# Antibody Fv replacements against P2-like prophage tail protein X

The target was the bacterial P2-like prophage tail protein X.

Target (residues cited without a prefix): MSVIYRTKQGDVLDAIVFKHYAGQTGALEQVLIANRGLAASGAVLPAGIAVTLPDLPKPKSKESVRLW

Starting Fv (heavy chain H: and light chain L:, each numbered sequentially): VH: EVQLVESGGGLVQPKGSLKLSCATSGFTFSDAEMHWVRQAPGKDLEWVARIEDYSSNYATYYAASVKDRITISRDDSQSMLYLEMNSLRSEDTAMYYCVRGSPFYIPEDPQFWGQGTTLTVSS VL: EIQMTQTTSSLSASLGDRVTISCRASQDISNFLNWYQQQPDGAVKLLIYYASRLQSGVPSRFSGSGSGTDYSLTITNLEQEDIATYFCQQDSTATLTFGGGTKLEIK

Computed backbone of the complex, before any changes:
């Protein structure tokens, strides 16, 4: 179920996580837990890094959030 | 339901030019990383070119063997991938495959290969 | 550019056998290694991605292993439909490369 993402030159981890998880709270922390040492690579990632994107619990109903 | 259909192959003289096309359907083309891969008769598979999606500014990459003679391009509005080849040589004779790739390795999102189109460069 | 070497160009085996096909990269490719099966009619199918992950719809008798520069494809319980050429391919860098292929024949 977890997804492996191959980074491209100049990728930013925050942006990758935001796109994949649709802005779900706590996603970046979970990705850093699943990818020990990734934080040491800096804000901008080189190409060819394997980033594990773990399955996370789905957020609460989108319908109630979106209607507001 | 994913389809990749290559066309535009044929017989060309050396130093000639040709443009291959790949018509796609059944997936969101604008999100896909697209490739051309070729195989000369009886030879290895050889990657030729890659074009990234919109979010990566359509970055392009080429195998060293074809750099400066070949241009990969795409038209997201028509879901079309192209390969323009110039200064053709006999070693460019091959079956050319259109391939949908992804930087995401997901069990439910397989790579897809077209059936190929044949380019023959006469000697 | 990264070179991918499959030193065995052809391999003969019997039905029911276990075979292992090797692939070596000229530098560390961090498990960004795929295995493809090409049928005699030319059709190409992805078998294994990210070194060891089985593509959906591929029989479990296929498996991949390895890391760094050395990778392997293993087929157990060899069946007639496994007659094909097997290619490894790296996608760790912007430019992709294939190995030279290993043709599998049944005795």
């Amino acid at each position: 179920m977890s997804v492996i993402y191959r980074t491209k030159q100049g990728d930013v981890l925050d942006a990758i996580v935001f796109k994949h998880y649709a802005g779900q709270t706590g996603a970046l922390e979970q990705v850093l837990i699943a990818n020990r040492g990734l934080a040491a690579s800096g804000a901008v990632l080189p190409a060819g890094i394997a980033v594990t994107l773990p399955d996370l619990p789905k957020p609460k109903s989108k319908e109630s959030v979106r209607l507001w | 339901e994913v389809q990749l259909v290559e066309s535009g192959g044929g017989l060309v003289q050396p130093k000639g030019s040709l443009k291959l096309s790949c018509a796609t359907s059944g997936f969101t083309f604008s999100d896909a990383e697209m490739h051309w891969v070729r195989q000369a008769p009886g030879k290895d598979l050889e990657w030729v070119a890659r074009i990234e999606d919109y979010s990566s500014n359509y970055a392009t990459y080429y195998a060293a063997s074809v750099k400066d003679r070949i241009t990969i391009s795409r038209d997201d509005s028509q879901s079309m991938l192209y390969l323009e080849m110039n200064s053709l040589r006999s070693e460019d004779t091959a079956m050319y495959y259109c391939v949908r790739g992804s930087p995401f390795y997901i069990p439910e999102d397989p790579q897809f290969w077209g059936q190929g189109t044949t380019l023959t460069v006469s000697s | 550019e990264i070179q991918m070497t499959q030193t065995t160009s052809s391999l003969s085996a019997s039905l029911g056998d276990r075979v292992t096909i090797s692939c070596r990269a000229s530098q560390d490719i961090s498990n960004f290694l795929n295995w493809y099966q090409q049928q005699p009619d030319g059709a190409v199918k992805l078998l294994i991605y990210y070194a060891s992950r089985l593509q959906s719809g591929v029989p479990s008798r296929f498996s991949g292993s390895g890391s760094g520069t050395d990778y392997s494809l293993t087929i157990t319980n060899l069946e007639q439909e496994d007659i094909a050429t097997y290619f490894c391919q790296q996608d760790s860098t912007a430019t992709l490369t294939f190995g030279g292929g290993t043709k599998l024949e049944i005795k």

All structures and changes in binding described here were computed, and none was measured.

## H:E33D + H:F104Q + L:D91Y

This mutant shortened H:Glu33 in CDR-H1, made H:Phe104 in CDR-H3 polar and exchanged acidic L:Asp91 in CDR-L3 for tyrosine. The original residues had no assignable contacts, because the starting Fv could not be placed reliably on the target. The combination was predicted to be neutral. Placement remained uncertain, and the starting Fv stayed the baseline.

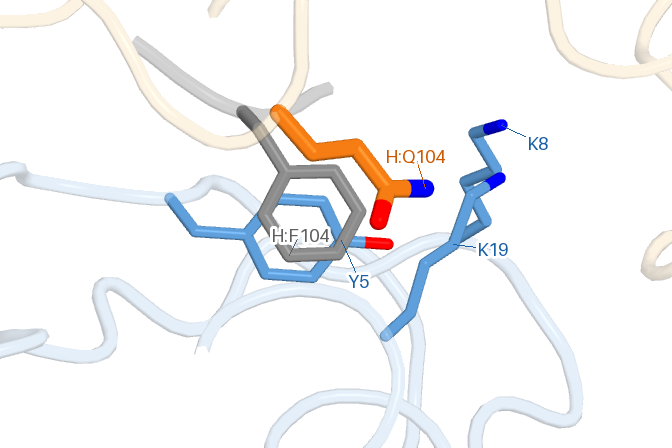
H:F104Q near Tyr5, Lys8 and Lys19, with the starting Fv superposed on the mutant pose (old side chain gray, new orange, target residues blue). In every panel, a dashed line is a polar contact in that particular model; the text follows the consensus of the predictions, so the two can differ.

## H:E52D + H:S56Y + H:Q111T

H:Glu52 and H:Ser56 in CDR-H2 and H:Gln111 in CDR-H3, all without defined contacts, were replaced together. The result was predicted to be beneficial and became the baseline. In the pose that emerged, H:Asp52 formed a salt bridge with Lys8, while H:Tyr56 lay against Lys8 and Asp11 and hydrogen-bonded to Tyr5 and Asp11. H:Thr111 made no persistent contact. An acid and a polar aromatic ring plausibly suited this charged target loop, although no replacement was isolated.

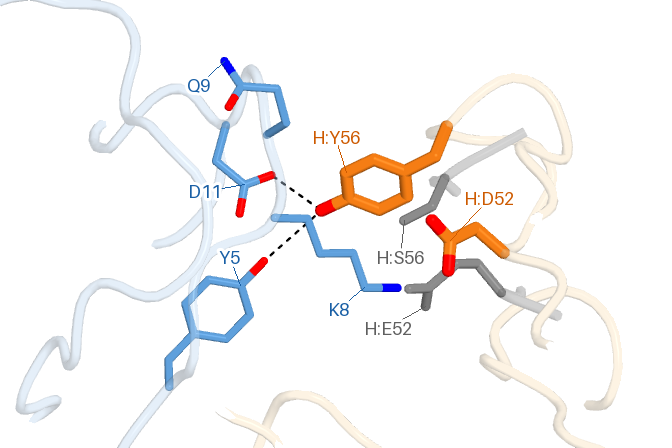
H:S56Y and H:E52D with Tyr5, Lys8, Gln9 and Asp11.

## H:D52E + H:Y56N + L:D91W

Here the replacements fell on H:Asp52 and H:Tyr56, which held the Lys8 loop, and on L:Asp91, which engaged Arg6 through a salt bridge and a main-chain hydrogen bond. The mutant was predicted to be deleterious and was set aside. Its orientation was unresolved; losing either the ring beside Lys8 or the charge facing Arg6 could have contributed.

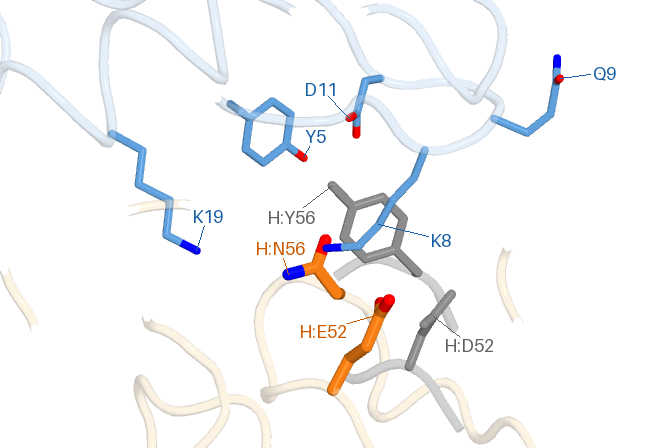
H:Y56N and H:D52E with Tyr5, Lys8, Gln9, Asp11 and Lys19.

## L:F32H + L:R53L

L:Phe32 in CDR-L1 rested against Arg6, Gly48, Ile49 and Ala50. L:Arg53 in CDR-L2 contacted Ile4 and hydrogen-bonded to the Ser2 backbone. Replacing them with histidine and leucine was predicted to be strongly deleterious, and no dependable pose remained. Histidine may have been too polar for the largely nonpolar patch, and leucine could not supply the side-chain hydrogen bond.

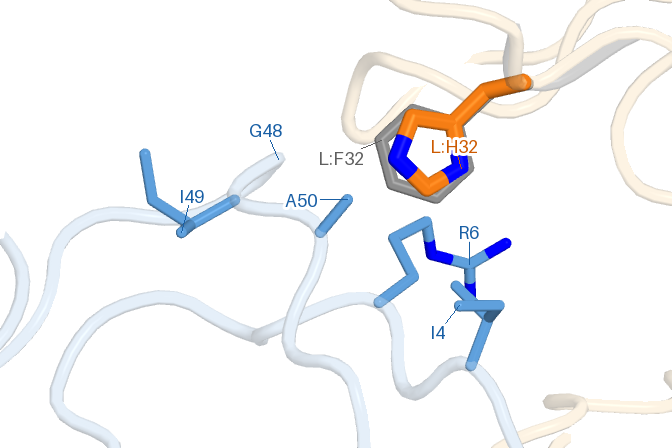
L:F32H, superposed on the baseline pose, with Ile4, Arg6, Gly48, Ile49 and Ala50.

## H:D52Q + H:Y56W + L:R53Y

This mutant neutralized the Lys8 partner H:Asp52, enlarged the neighboring H:Tyr56 and put a ring in place of L:Arg53 beside Ile4. A strongly deleterious effect was predicted, with no trustworthy contacts. Glutamine cannot form a salt bridge and tryptophan lacks the tyrosine hydroxyl, so the hold on the target loop probably suffered.

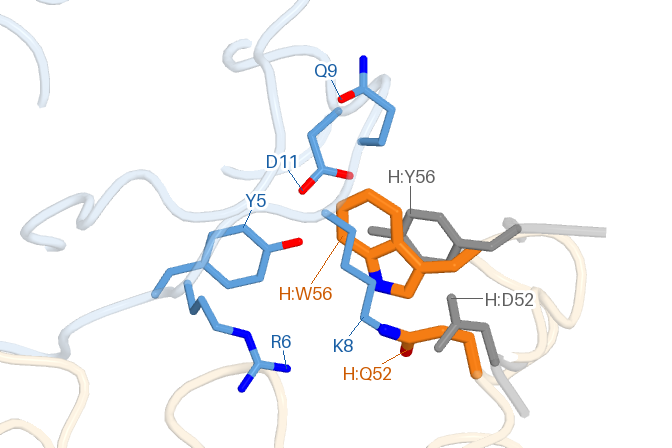
H:Y56W and H:D52Q, superposed on the baseline pose, with Tyr5, Arg6, Lys8, Gln9 and Asp11.

## H:I106S

H:Ile106 in CDR-H3, which lay against Val3, was changed to serine. This single replacement was predicted to be strongly beneficial and was carried forward. Serine still contacted Val3, while L:Tyr50 lost its contact with Ala50. These contacts did not explain the gain, though a less bulky residue may have let CDR-H3 settle better against the target strand.

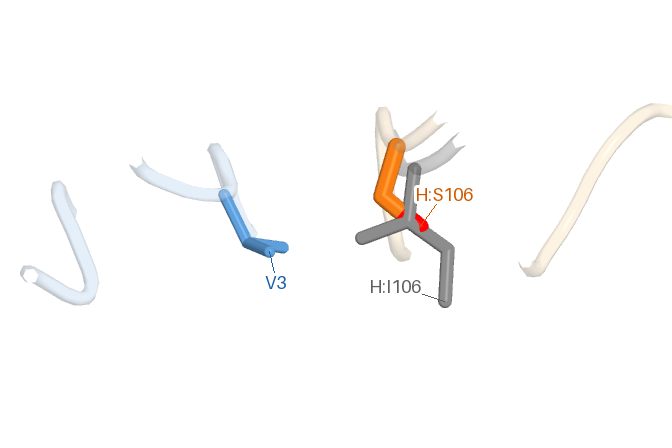
H:I106S beside Val3.

## H:S106P + L:N31D

Proline replaced H:Ser106 at Val3, and aspartate replaced L:Asn31, a CDR-L1 residue with no lasting target contact. The pair was predicted to be beneficial and formed the new baseline. H:Pro106 only grazed Val3, and L:Asp31 stayed out of contact. L:Tyr50 regained Ala50 and H:Tyr56 lost its hydrogen bond to Tyr5. Arg6 lost both its salt bridge with H:Glu33 and its like-charge proximity to H:Arg50. Proline may have helped by restricting the loop backbone.

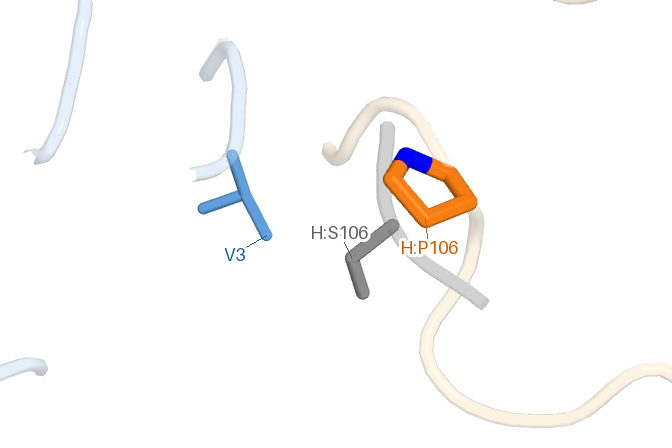
H:S106P beside Val3.

## H:Y105I + L:A94R

H:Tyr105 in CDR-H3 paired with Ile4 backbone to backbone, lay against Ile4 and Arg6, and hydrogen-bonded to Arg6. L:Ala94 in CDR-L3 had no regular partner. Introducing isoleucine and arginine, respectively, was predicted to be strongly deleterious. The complex became poorly defined, possibly because isoleucine offered Arg6 neither a ring nor a hydroxyl.

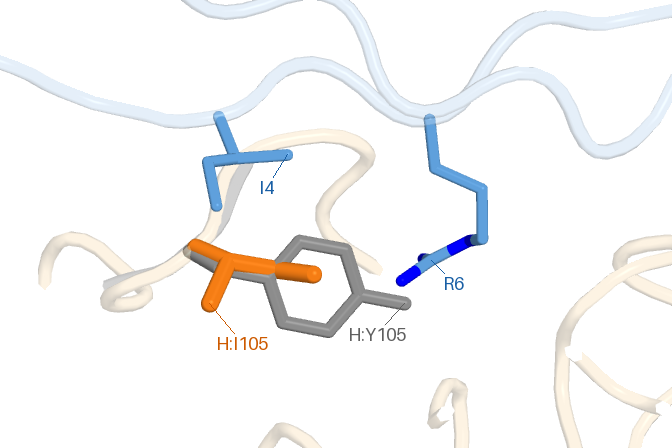
H:Y105I with Ile4 and Arg6.

## H:P106S

H:Pro106, in marginal contact with Val3, was returned to serine while L:Asp31 was retained. The reversion was predicted to be deleterious, so proline stayed. Serine contacted Val3 more fully, the H:Glu33–Arg6 and H:Tyr56–Tyr5 interactions returned, and H:Pro103 reached Lys8. Because these added contacts brought no benefit, the isolated advantage of proline more likely lay in loop conformation.

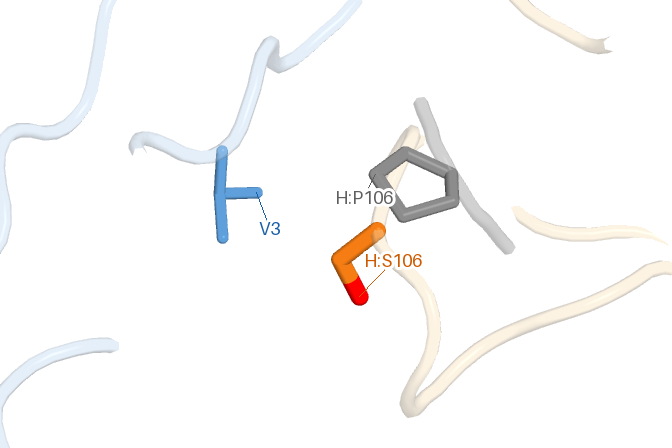
H:P106S beside Val3.

## H:Y56D + L:F32Y

H:Tyr56, which contacted Lys8 and hydrogen-bonded to Asp11, became aspartate. L:Phe32, against Arg6, Gly48 and Ala50, gained a hydroxyl. Together the replacements were predicted to be strongly deleterious, and the Fv could not be positioned with confidence. Repulsion from Asp11 or a poorly accommodated hydroxyl could have been responsible.

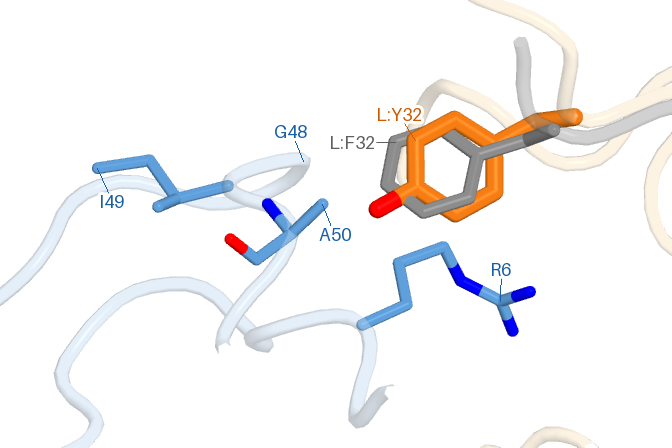
L:F32Y with Arg6, Gly48, Ile49 and Ala50.

## H:Y54P + H:Y105I + L:A94R

Proline replaced H:Tyr54 in CDR-H2, alongside isoleucine at H:Tyr105 and arginine at L:Ala94. Of the original residues, only H:Tyr105 consistently engaged the target, at Ile4 and Arg6. The prediction was strongly deleterious, without a settled pose. The other two replacements had already fared similarly as a pair, so the effect of proline could not be judged.

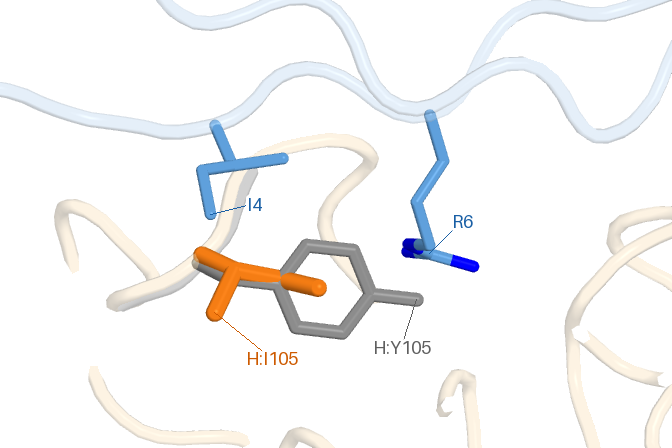
H:Y105I with Ile4 and Arg6.

## H:Y56N + H:P106T

Asparagine replaced H:Tyr56 at Lys8 and Asp11, and threonine replaced H:Pro106 at the edge of Val3. This mutant was predicted to be strongly deleterious. H:Asn56 still touched Lys8 but made no hydrogen bond to Asp11, while H:Thr106 contacted Val3 and L:Phe32 gained Ile49. Lys8 lost its salt bridges to H:Glu33 and H:Asp52, as H:Glu33 and H:Arg50 switched to Arg6. The disrupted Lys8 site was a likely cause, though loss of proline may have added to it.

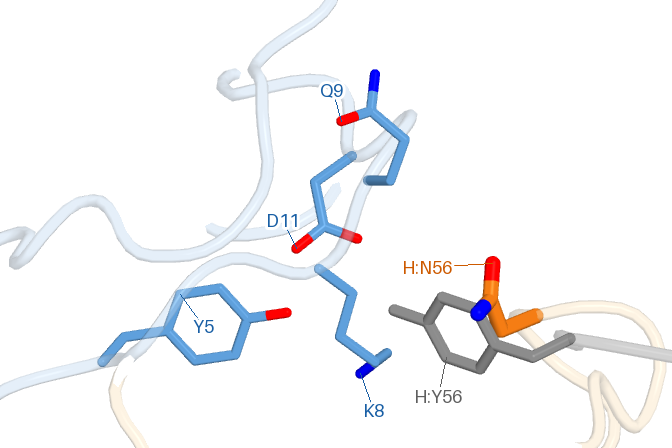
H:Y56N with Tyr5, Lys8, Gln9 and Asp11.

## H:Y105I

H:Tyr105, the partner of Ile4 and Arg6, was replaced on its own. Isoleucine was predicted to be strongly deleterious. It kept the backbone pairing and side-chain contact with Ile4 but lost Arg6, and L:Phe32 lost Gly48. New contacts of H:Glu33 with Arg6 and of H:Tyr56 with Tyr5 and Asp11 did not compensate. The tyrosine side chain therefore appeared important for holding Arg6, and its loss could account for both earlier mutants containing H:Y105I.

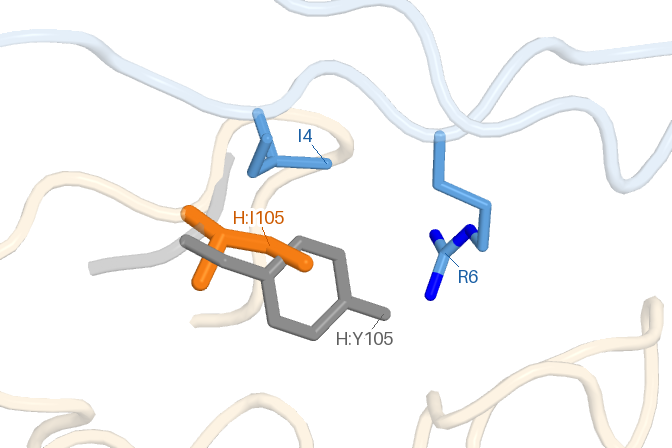
H:Y105I with Ile4 and Arg6.

## H:S102Y + L:R53V + L:D91Q

H:Ser102 in CDR-H3 brushed Arg6, L:Arg53 lay against Ile4, and L:Asp91 formed a salt bridge with Arg6. Their joint replacement was predicted to be strongly deleterious and left no interpretable interface. Glutamine removed a countercharge for Arg6, tyrosine may have crowded it, and valine may have fallen short of Ile4.

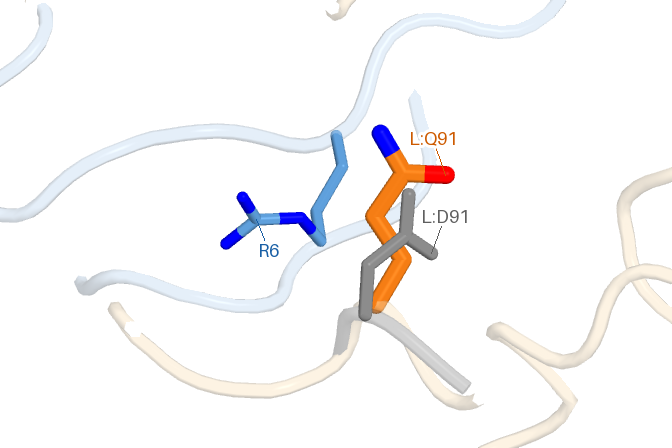
L:D91Q beside Arg6.

## H:D52A + H:Y105R + L:D91I

This mutant removed the acids H:Asp52 and L:Asp91, partners of Lys8 and Arg6 respectively, and put arginine in place of H:Tyr105 at Ile4 and Arg6. The changes were predicted to be strongly deleterious. No reliable pose was obtained, consistent with stripping negative charge from, and adding positive charge to, a surface facing basic residues.

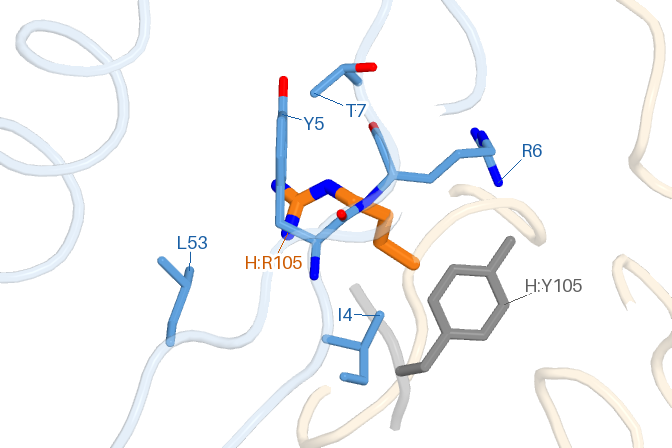
H:Y105R, superposed on the baseline pose, with Ile4, Tyr5, Arg6, Thr7 and Leu53.

## H:Y56R + H:P103L

Arginine replaced H:Tyr56 at Lys8 and Asp11. Leucine replaced H:Pro103 in CDR-H3, which rested on Tyr5 and shared a backbone hydrogen bond with Arg6. The outcome was predicted to be strongly deleterious, and the binding mode was unclear. Arginine may have repelled Lys8, or leucine may have loosened the backbone pairing.

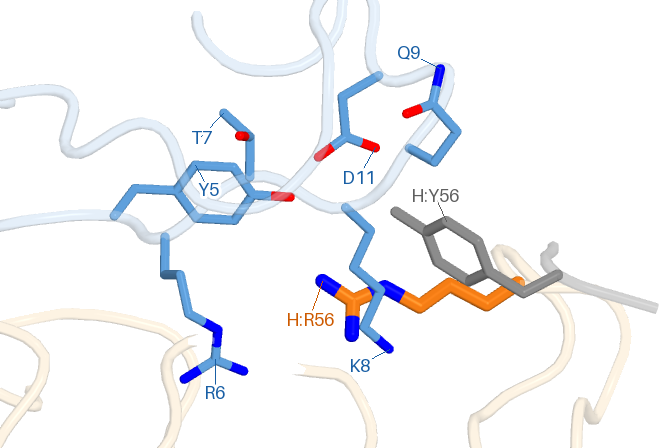
H:Y56R, superposed on the baseline pose, with Tyr5, Arg6, Thr7, Lys8, Gln9 and Asp11.

## H:D31N + H:Y105F + L:F32Y

H:Asp31 in CDR-H1, salt-bridged to the helical Lys19, became an amide. H:Tyr105 at Ile4 and Arg6 lost its hydroxyl, while L:Phe32 at Arg6, Gly48 and Ala50 gained one. Although conservative, the set was predicted to be strongly deleterious and gave no credible pose. Each replacement altered polar chemistry at a contact, and their contributions could not be separated.

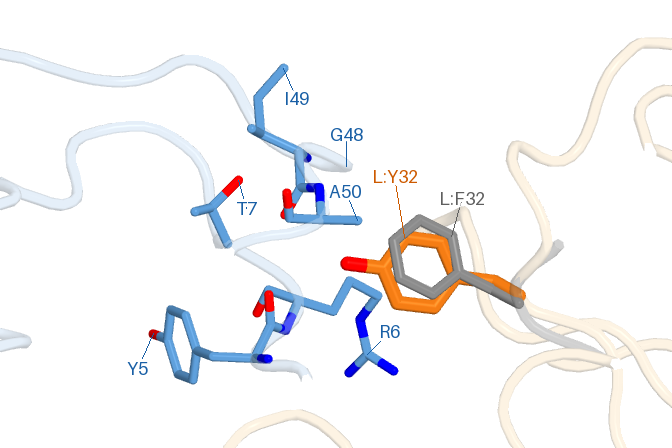
L:F32Y, superposed on the baseline pose, with Tyr5, Arg6, Thr7, Gly48, Ile49 and Ala50.

## Final design and target preferences

The best design came from the H:S106P + L:N31D mutant and differed from the start by H:E52D + H:S56Y + H:I106P + H:Q111T + L:N31D. Its predicted binding was far better than that of the starting Fv, with moderate confidence in the modelled interface.

Final Fv: VH: EVQLVESGGGLVQPKGSLKLSCATSGFTFSDAEMHWVRQAPGKDLEWVARIDDYSYNYATYYAASVKDRITISRDDSQSMLYLEMNSLRSEDTAMYYCVRGSPFYPPEDPTFWGQGTTLTVSS VL: EIQMTQTTSSLSASLGDRVTISCRASQDISDFLNWYQQQPDGAVKLLIYYASRLQSGVPSRFSGSGSGTDYSLTITNLEQEDIATYFCQQDSTATLTFGGGTKLEIK

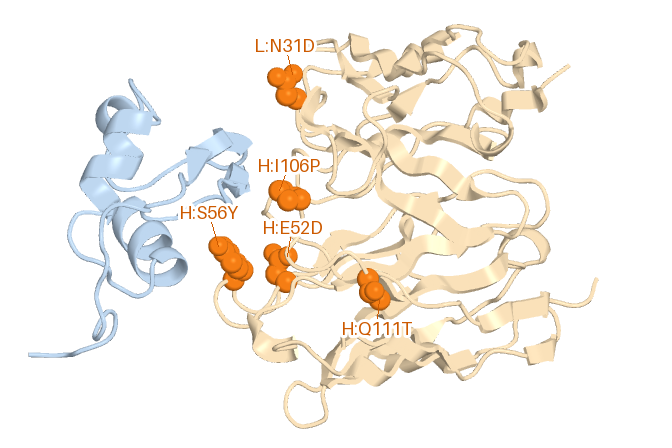
The final complex, with the target pale blue, the Fv pale orange and side chains differing from the start as orange spheres.

The predictions favored a CDR-H3 that paired with the target strand at Ile4 and Arg6, using H:Pro103 and H:Tyr105, while H:Phe104 covered Val3, Tyr5 and Leu53. Single replacements gave the firmest evidence: tyrosine over isoleucine at H:105, and proline over serine and serine over isoleucine at H:106.

The remaining preferences rested on modelled contacts and combined replacements. Acids faced the basic residues, with L:Asp91 at Arg6, H:Glu33 and H:Asp52 at Lys8 (despite the nearby H:Arg50), and H:Asp31 at Lys19. H:Tyr56 provided a ring for Lys8 and a hydrogen bond to Asp11. L:Phe32, L:Tyr50 and L:Arg53 supplied aromatic or long side chains for the mostly nonpolar surface around Ile4, Gly48 and Ala50.

The predictions disfavored mutants that neutralized the acids at H:52 or L:91, replaced the tyrosine at H:56 or H:105, or made the L:32 ring more polar. Additional contacts alone did not signal better predicted binding.